# Designing a minibinder for the Leu80–Lys87 helix of a bacterial aldolase

The target is 4-hydroxy-4-methyl-2-oxoglutarate aldolase from Bacteria, and the chain shown may be one domain of it.

Target sequence: MSGFSTADIIDAHLTSGFIQSCDIQFRQFGGKASFSGPISTVKCYQDNVLIKKMLSEPGNGAVLVVDGGGSLRSALLGDLIGGLAVKNGWAGVIIWGAVRDTIALKGLNVGIKAIGSNPQRSSKAGAGDMDLPITFGNATFVPGGWVYSDDDGVLSSTRKLI

The site poses a mixed chemical problem. Its middle is greasy: Leu80, Leu84 and Val86 on one helical stretch, Ile103, Ala104 and Leu108 on another. Around that middle stand charged residues, with Lys52, Lys87, Arg121 and Lys124 positive and Asp79 and Asp101 negative. A binder has to cover the nonpolar surface while giving those charges suitable partners.

The starting design is a 66-residue minibinder.

Starting binder sequence: SDLTIPEQRALYFALLIRMAGALERNRRNAERGDDSEAAREDRRQFARDSAAALELADELIDGGFD

Backbone model:
């Protein structure tokens, strides 16, 4: 079992101004239901080049948070790019968007959250931004901040909590 | 690797499917406190499958798959 629950974190920090609970209802696709780490960010739209680029670097336990615009039209991550997250030491990936290869993703011992799936491939043009604050679900994810994810939800924080 | 690209892709997928089953069993074994030799062998098999899968992922990505 992991060493935290998001509900317990909220209860311990009821009046804190540095924690936000994300309203997006993510689905669990990865093999690890609970995960946390420092935030890295990508903003992209139906284009997974920057996601692949970030996950190809050493993660050092970070969580990649992706603003995919909420698009379900094409998948931003499949089983091969998910494998990069494991290989390069990422704790997880949280995608406001779609994934594919969902049965295979369950075999990867890493956190993977997304809002849905689509078998369609995304574009390879390389558009988007890396390492900027992103906001969705009434939560802002700032690079250098921290994210905590479990079955109950996703918390962003500007401070390390555990 | 002696395998063609399509064969590597199929093996990668098959390994991940087997790994998914093993992760679910490992979770259940941990919840029950089951640390039997069978449970330990299950974890060792997952580790072997994971190492093989990650090597294939590298080869497939280097070969132009995403």
């Amino acid at each position: 079992m992991s060493g935290f629950s998001t509900a317990d974190i909220i209860d311990a920090h009821l009046t804190s101004g540095f924690i936000q609970s994300c309203d997006i209802q993510f689905r669990q696709f990865g093999g690890k239901a609970s995960f946390s780490g420092p935030i890295s960010t990508v903003k992209c739209y139906q284009d997974n080049v920057l996601i692949k680029k970030m996950l190809s670097e050493p993660g050092n336990g970070a969580v990649l948070v992706v603003d995919g615009g909420g698009s379900l039209r094409s998948a931003l991550l499949g089983d091969l790019i998910g494998g990069l997250a494991v290989k390069n030491g990422w704790a997880g990936v949280i995608i406001w968007g779609a994934v594919r290869d969902t049965i295979a993703l369950k075999g990867l011992n890493v956190g993977i959250k997304a809002i849905g799936s689509n078998p369609q491939r995304s574009s390879k043009a390389g558009a988007g931004d890396m390492d900027l604050p992103i906001t969705f679900g009434n939560a802002t994810f700032v690079p250098g901040g921290w994210v905590y994810s479990d079955d109950d939800g996703v918390l962003s924080s500007t401070r390390k909590l555990i | 690797s002696d395998l063609t690209i399509p064969e590597q892709r199929a093996l990668y997928f098959a390994l991940l499917i087997r790994m998914a089953g093993a992760l679910e069993r490992n979770r259940r074994n941990a919840e029950r406190g089951d640390d039997s030799e069978a449970a330990r062998e299950d974890r060792r098999q997952f580790a072997r499958d994971s190492a093989a899968a990650l090597e294939l992922a590298d080869e497939l990505i280097d070969g132009g798959f995403d």

Its helix 1 lays Tyr12, Phe13, Leu16, Ile17 and Leu23 along the target, while helix 2 brings Leu54, Asp58, Leu60 and Ile61 to the Leu80–Lys87 stretch. Asp66, in the closing loop, forms salt bridges with the target's Arg121 and Lys124. Structures and outcomes alike are computed from modelled interfaces, and none of them is measured.

## The middle of helix 1 and the Leu80 patch

Trial 1 carries F13R/A20R/A51R/L60F into the starting design, which is the first running best. In this variant, recognition of the target is predicted to be far poorer than in the running best. Before the change, the binder's Phe13 touches the target's Ala104, Ala20 touches Lys106 and Leu60 covers Leu80, while Ala51 has no steady contact. Afterward the model finds no dependable placement for the binder. Three added positive charges may suit a lysine-bearing surface poorly, but the four mutations cannot be separated. The starting design stays.

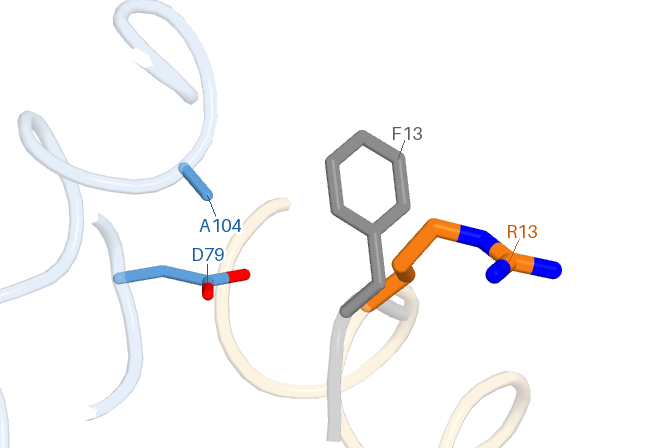
F13R beside the target's Asp79 and Ala104, with the old side chain in gray, the new one in orange and the target in blue. Here and below, any dashes link polar atoms that lie close in one sampled model; the text follows the consensus of the predictions, so the two can differ.

Trial 2 changes one helix 2 residue, I61F. The mutation probably impairs binding, and the predicted loss is large. Ile61 packs against the target's Leu80 and Leu84; with Phe61 the binder has no reliable modelled position. Since both side chains are nonpolar, the larger aromatic ring is the likelier problem. The starting design is kept.

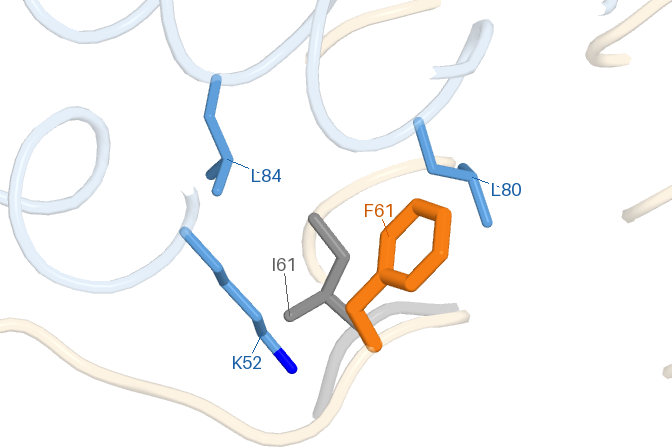
I61F near the target's Lys52, Leu80 and Leu84.

## From the Asn109 end to the closing loop

Trial 3 combines Y12F/L23R/F46H/D66Q. The binder with these mutations is predicted to underperform the running best by a wide margin. In the starting design, Tyr12 hydrogen-bonds to the backbone of the target's Asp79 and packs on Asp79 and Leu80. Leu23 sits against Gly31, Gly107 and Asn109, Phe46 against Asn109, and Asp66 bridges to Arg121 and Lys124. No trustworthy pose survives to show what replaces them. Neutral Gln66 cannot form those salt bridges, which may contribute, though no single change can be blamed. The running best is unchanged.

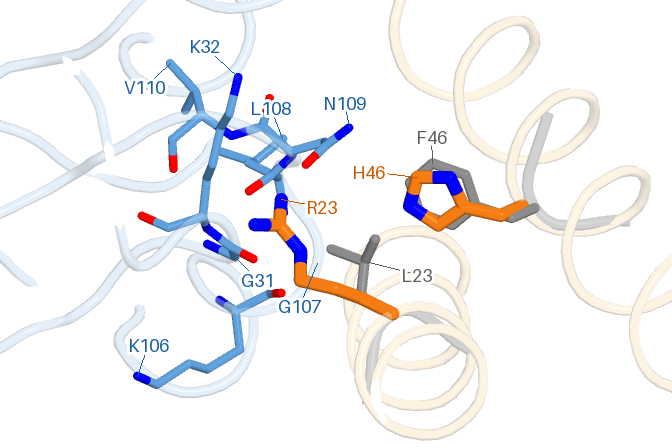
L23R and F46H around the target's Gly31, Lys106, Gly107 and Asn109.

Trial 4 tests L16F/L23F/D58E/I61L. What is modeled in this case is a set of conservative-looking swaps, and it appears to impair binding to the target severely. Leu16 normally covers the target's Ala104 and Leu108, and Asp58 forms a salt bridge with Lys87; Leu23 and Ile61 fill the nonpolar places already described. The variant has no confidently modelled interface. Glu58 keeps the negative charge, so loss of charge cannot be the reason here, and the contacts do not identify another. Nothing is carried forward.

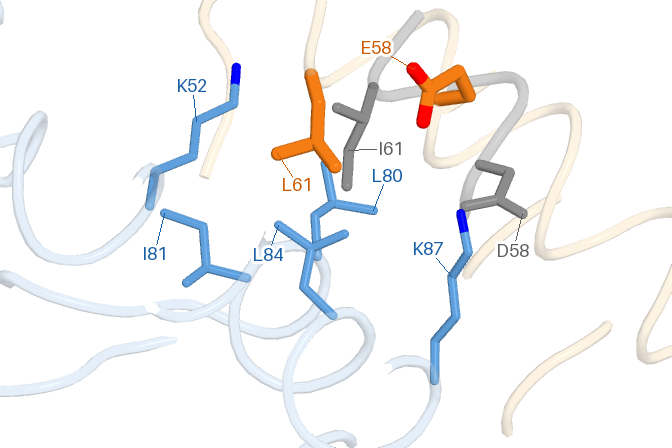
I61L and D58E near the target's Lys52, Leu80, Leu84 and Lys87.

Trial 5 brings together F13N/L23M/L54A/L60M. Against the target, this form is predicted to perform far worse than the running best. Leu54, on helix 2, packs against the target's Gly83, Val86 and Lys87, while the other three positions supply contacts with Ala104, the Gly107–Asn109 end and Leu80. None can be placed reliably after the change. Ala54 offers much less nonpolar surface than leucine, a plausible but unisolated cause. The starting design remains in place.

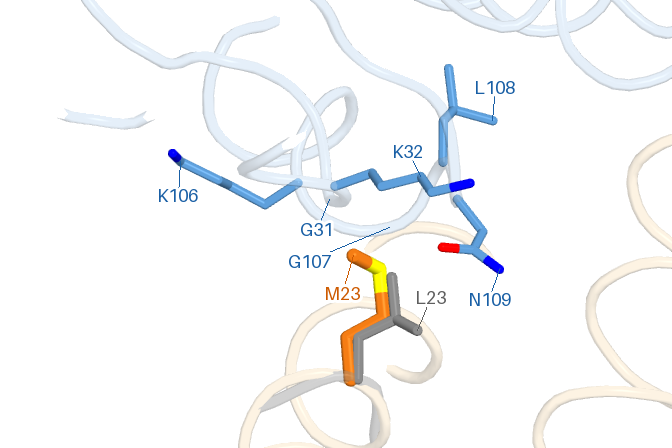
L23M beside the target's Gly31, Gly107, Leu108 and Asn109.

Trial 6 joins Y12F/E41R/L54F/D66N. This combined mutation is predicted to compromise affinity for the target heavily. Glu41 has no steady contact to lose, but Tyr12, Leu54 and Asp66 all do, and their new arrangement cannot be modelled with confidence. Phe12 lacks the hydroxyl that lets tyrosine hydrogen-bond to the backbone of Asp79, so that bond at least is unavailable. How much it matters is hidden by the other mutations. The running best holds.

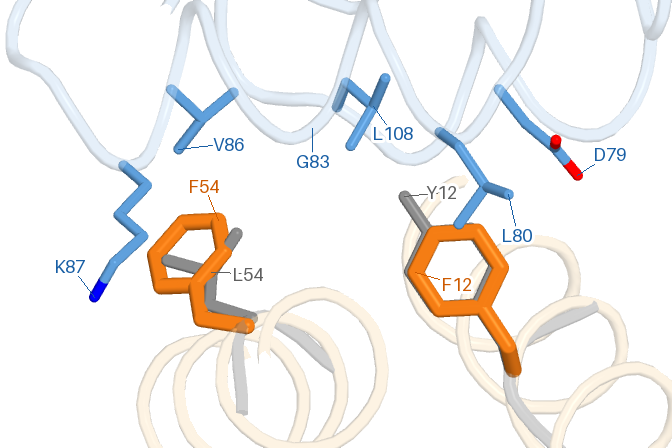
L54F and Y12F with the target's Asp79, Leu80, Gly83, Val86 and Lys87.

## Helix 2 facing Lys87

Trial 7 introduces L16Y/F46S/D58S/L60Y. In this variant, recognition of the target is predicted to be much poorer than in the running best. Its mutations fall at contacts with the target's Ala104 and Leu108, Asn109, Lys87 and Leu80, respectively, and the model cannot settle the altered binder. Ser58 has no charge with which to answer Lys87, one likely weakness among several possible ones. The starting design goes on.

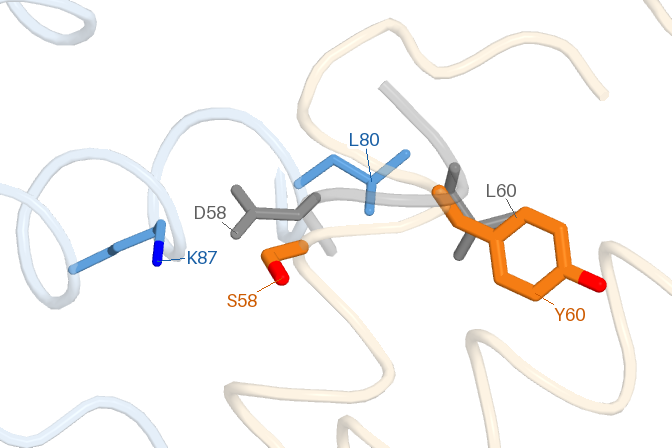
D58S and L60Y opposite the target's Lys87 and Leu80.

Trial 8 uses M19L/L23I/F46L/A57G. Together they probably impair binding, again by a large predicted margin. Met19 packs on the target's Gly107, Leu23 and Phe46 reach Asn109, and Ala57 makes only a marginal contact with Leu80. All four replacements are nonpolar or nearly featureless, yet no firm pose emerges. The contacts do not explain which change matters. None is retained.

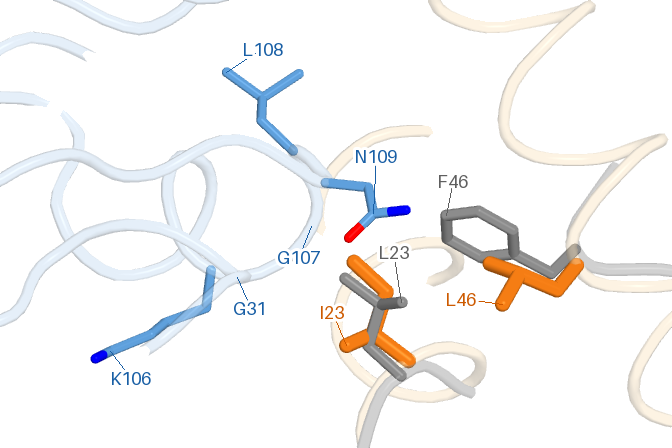
L23I and F46L near the target's Gly31, Lys106, Gly107 and Asn109.

Trial 9 contains L16Y/A57T/D58G/D66E. The binder with this set is predicted to underperform the running best badly. Gly58 has no side chain to bridge to the target's Lys87, whereas Glu66 still carries the charge that Asp66 presents to Arg121 and Lys124. The missing side chain at 58 may therefore hurt, but Tyr16 and Thr57 change the surface too, and no reliable interface is available for comparison. The running best is not replaced.

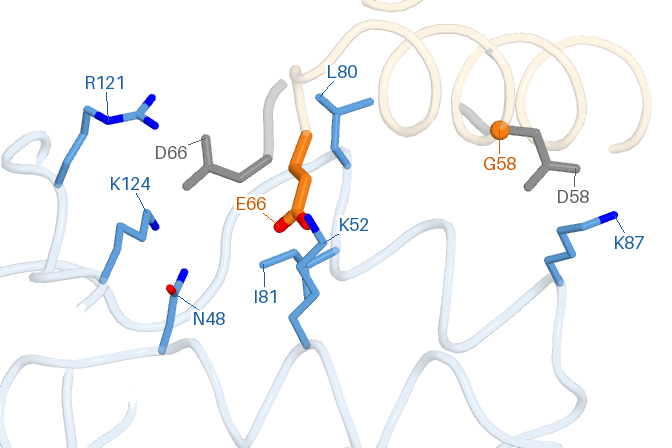
D66E and D58G with the target's Lys52, Lys87, Arg121 and Lys124.

Trial 10 isolates D58N. What is modeled in this case is a single loss of charge, and it appears to impair binding to the target greatly. Asp58 packs on and bridges to Lys87; Asn58 instead hydrogen-bonds to Lys52, and the whole pose shifts. Tyr12 now hydrogen-bonds to the backbones of Leu80 and Leu84 and packs on Gly83, losing its contacts with Asp79, while Phe13 leaves Ala104. The neutral side chain probably cannot replace the salt bridge. Asp58 stays.

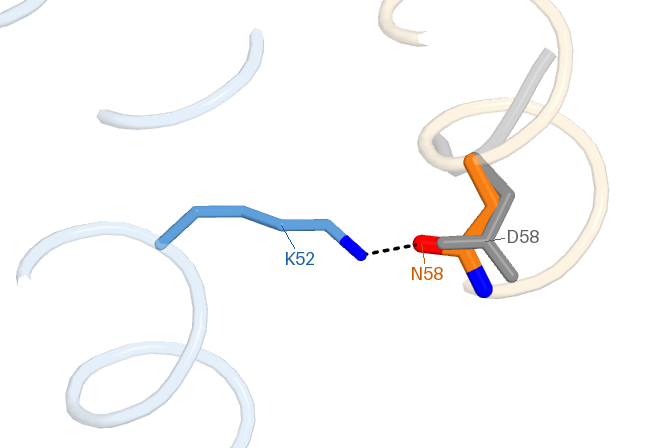
D58N near the target's Lys52.

## Between Asp79 and Gly83

Trial 11 tests F13R alone. Against the target, the F13R form is predicted to perform better than the running best. Phe13 packs on the target's Ala104, while Arg13 forms a salt bridge with Asp79. Opposite charges plausibly make this exchange favorable. F13R also belongs to the unsuccessful set in trial 1, so that result need not count against this residue. It is carried forward.

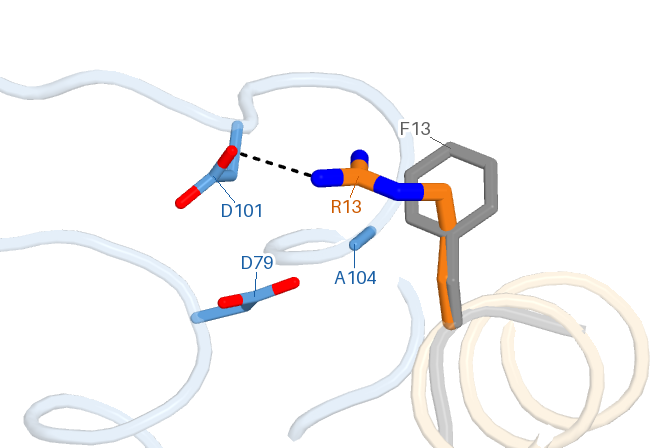
F13R with the target's Asp79, Asp101 and Ala104.

Trial 12 adds A57L to the F13R design. The A57L mutation is predicted to boost affinity for the target. Ala57 only grazes Leu80, whereas Leu57 packs on Leu80, Gly83, Leu84 and Lys87. Leu54 gives up its contact with Val86, and Asp58 no longer packs on Lys87. The larger nonpolar side chain probably repays those losses by covering more of the greasy patch. The running best now holds F13R/A57L.

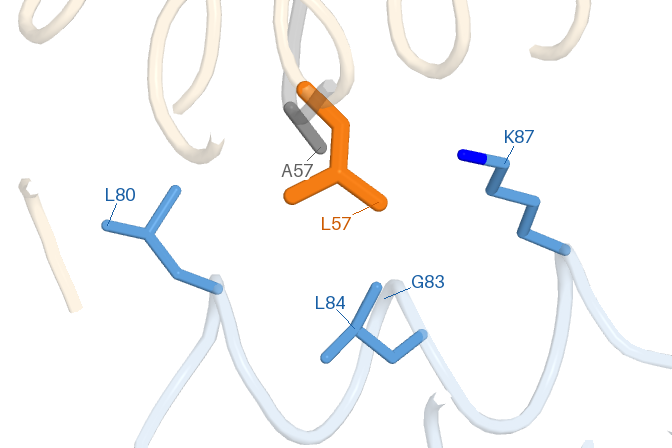
A57L against the target's Leu80, Gly83, Leu84 and Lys87.

Trial 13 adds Y12F/I17A/A30E/S36G. In this variant, recognition of the target is predicted to be poorer than in the running best. Phe12 still packs on Asp79 and Leu80 but loses tyrosine's hydrogen bond to the backbone of Asp79. Ala17 no longer reaches Ile103, while positions 30 and 36 lack steady contacts before and after. Asp66 gains a salt bridge with Arg100 but loses its contacts with Lys52, and Arg9 loses its bridge to Asp101. The smaller Ala17 and missing hydroxyl plausibly weaken helix 1, without a clear division of blame. F13R/A57L remains the running best.

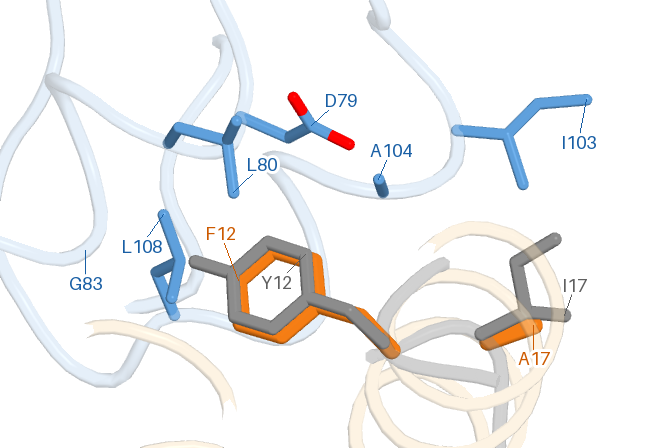
Y12F and I17A with the target's Asp79, Leu80, Ile103 and Ala104.

## Lys87 and the Arg121 loop

Trial 14 adds L11R/E41R/L54F/F65L. The set probably makes no difference to binding. Arg11 and Arg41 find no steady partner on the target. Phe54 packs on Val86 as well as Lys87, which Leu54 already touches, and Leu65 remains a marginal contact. Leu16 gains Asp79 while Leu57 loses Lys87. These small gains and losses may simply cancel. The mutations are not carried forward.

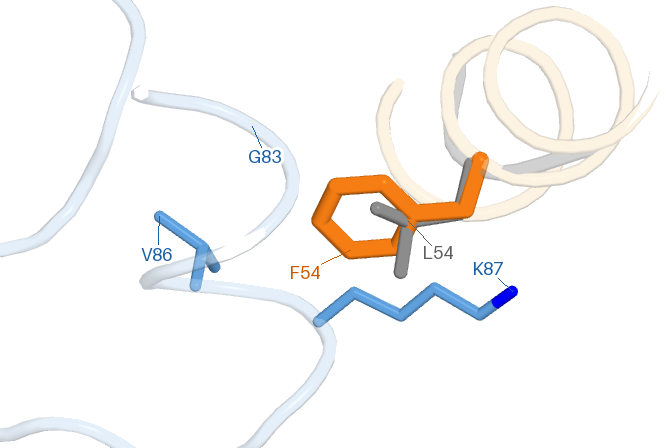
L54F beside the target's Gly83, Val86 and Lys87.

Trial 15 puts L11R/N26Q/S50Q/G64D on the F13R/A57L design. The binder with these four is predicted to outbind the running best. Arg11 and Gln26 make no steady contact, and Gln50 only brushes Val86 and Asn109. Asp64, in the loop, forms a salt bridge with Arg121 and a backbone hydrogen bond to it. Nearby, Ile61 gains a backbone hydrogen bond to Lys52, Phe65 packs on Leu80, and Asp66 exchanges contacts with Lys52 and Ile81 for a hydrogen bond to Asn48. Asp64's charge match is the most visible candidate cause, but the mutations arrive together. All four are carried forward.

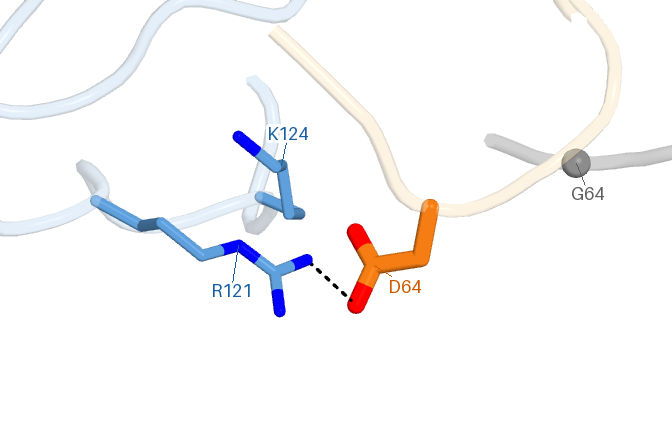
G64D near the target's Arg121 and Lys124.

Trial 16 makes D58I in this new running best. What is modeled in this case is a nonpolar residue in place of an acid, and it appears to impair binding to the target drastically. Asp58 bridges to Lys87; Ile58 cannot, and no dependable pose remains. The lost charge is again the simplest inference. Asp58 is kept.

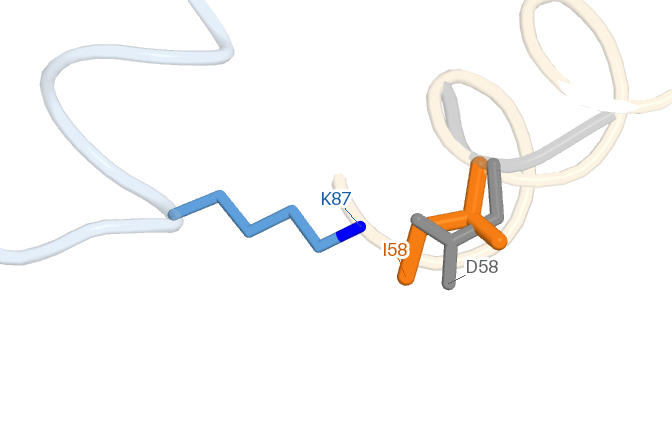
D58I opposite the target's Lys87.

Trial 17 applies M19S/L57D/D64Q/D66Y. Against the target, this form is predicted to perform far worse than the running best. Ser19 still packs on Gly107, but Asp57 loses all of Leu57's contacts, and Gln64 merely brushes Arg121. Tyr66 gains many contacts, including Ala75, Arg121 and Ser122, yet gives up the salt bridges with Arg100 and Lys124. An acid at 57 suits the nonpolar patch poorly, a likely contributor that the set does not isolate. The running best stands.

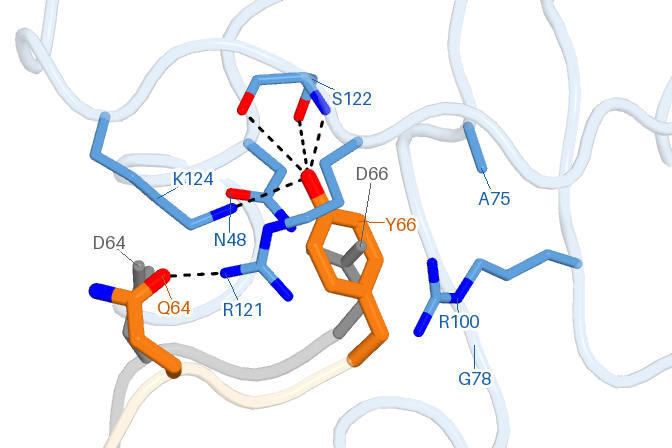
D66Y and D64Q with the target's Asn48, Arg100, Arg121, Ser122 and Lys124.

## The final design

The overall best is the trial 15 design, which carries L11R/F13R/N26Q/S50Q/A57L/G64D and is predicted to bind far better than the starting design.

Final binder sequence: SDLTIPEQRARYRALLIRMAGALERQRRNAERGDDSEAAREDRRQFARDQAAALELLDELIDGDFD

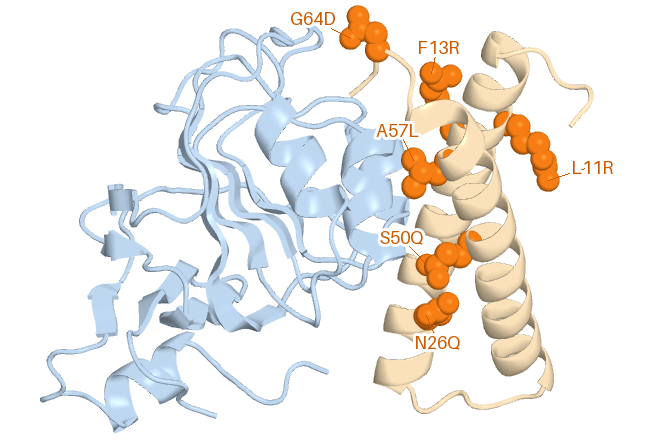
The whole final complex, with the target pale blue, the binder pale orange and the side chains that differ from the start shown as orange spheres.

## What this site asks of a binder

The predictions favor a nonpolar core edged with well-placed acids. On helix 2, leucine at 57 has the clearest support, since A57L is tested alone and spreads over Leu80, Gly83, Leu84 and Lys87. Isoleucine at 61 is worth keeping: phenylalanine fails there alone, and leucine fails in company. Leu60 also serves the Leu80 patch, although its replacements are never isolated.

Position 58 wants aspartate facing Lys87. Asparagine and isoleucine each fare far worse alone; serine, glycine and even glutamate appear only in losing sets. In the loop, Asp64 and Asp66 answer the basic residues around Arg121, with the benefit of Asp64 still tied to its companions.

On helix 1, Tyr12 offers both packing and a hydrogen bond to the backbone of Asp79, while Leu16, Ile17, Met19 and Leu23 supply nonpolar contact. Arginine at 13 is favored over phenylalanine, but its bridge to Asp79 is not among the final model's steady contacts, so the reason is less certain than the preference. Position 54 seems more forgiving, as phenylalanine appears there in a neutral set as well as a losing one.

The main things to avoid are removing the charge at 58, enlarging 61 to phenylalanine and, more tentatively, placing an acid at 57 or trimming the nonpolar face of helix 1.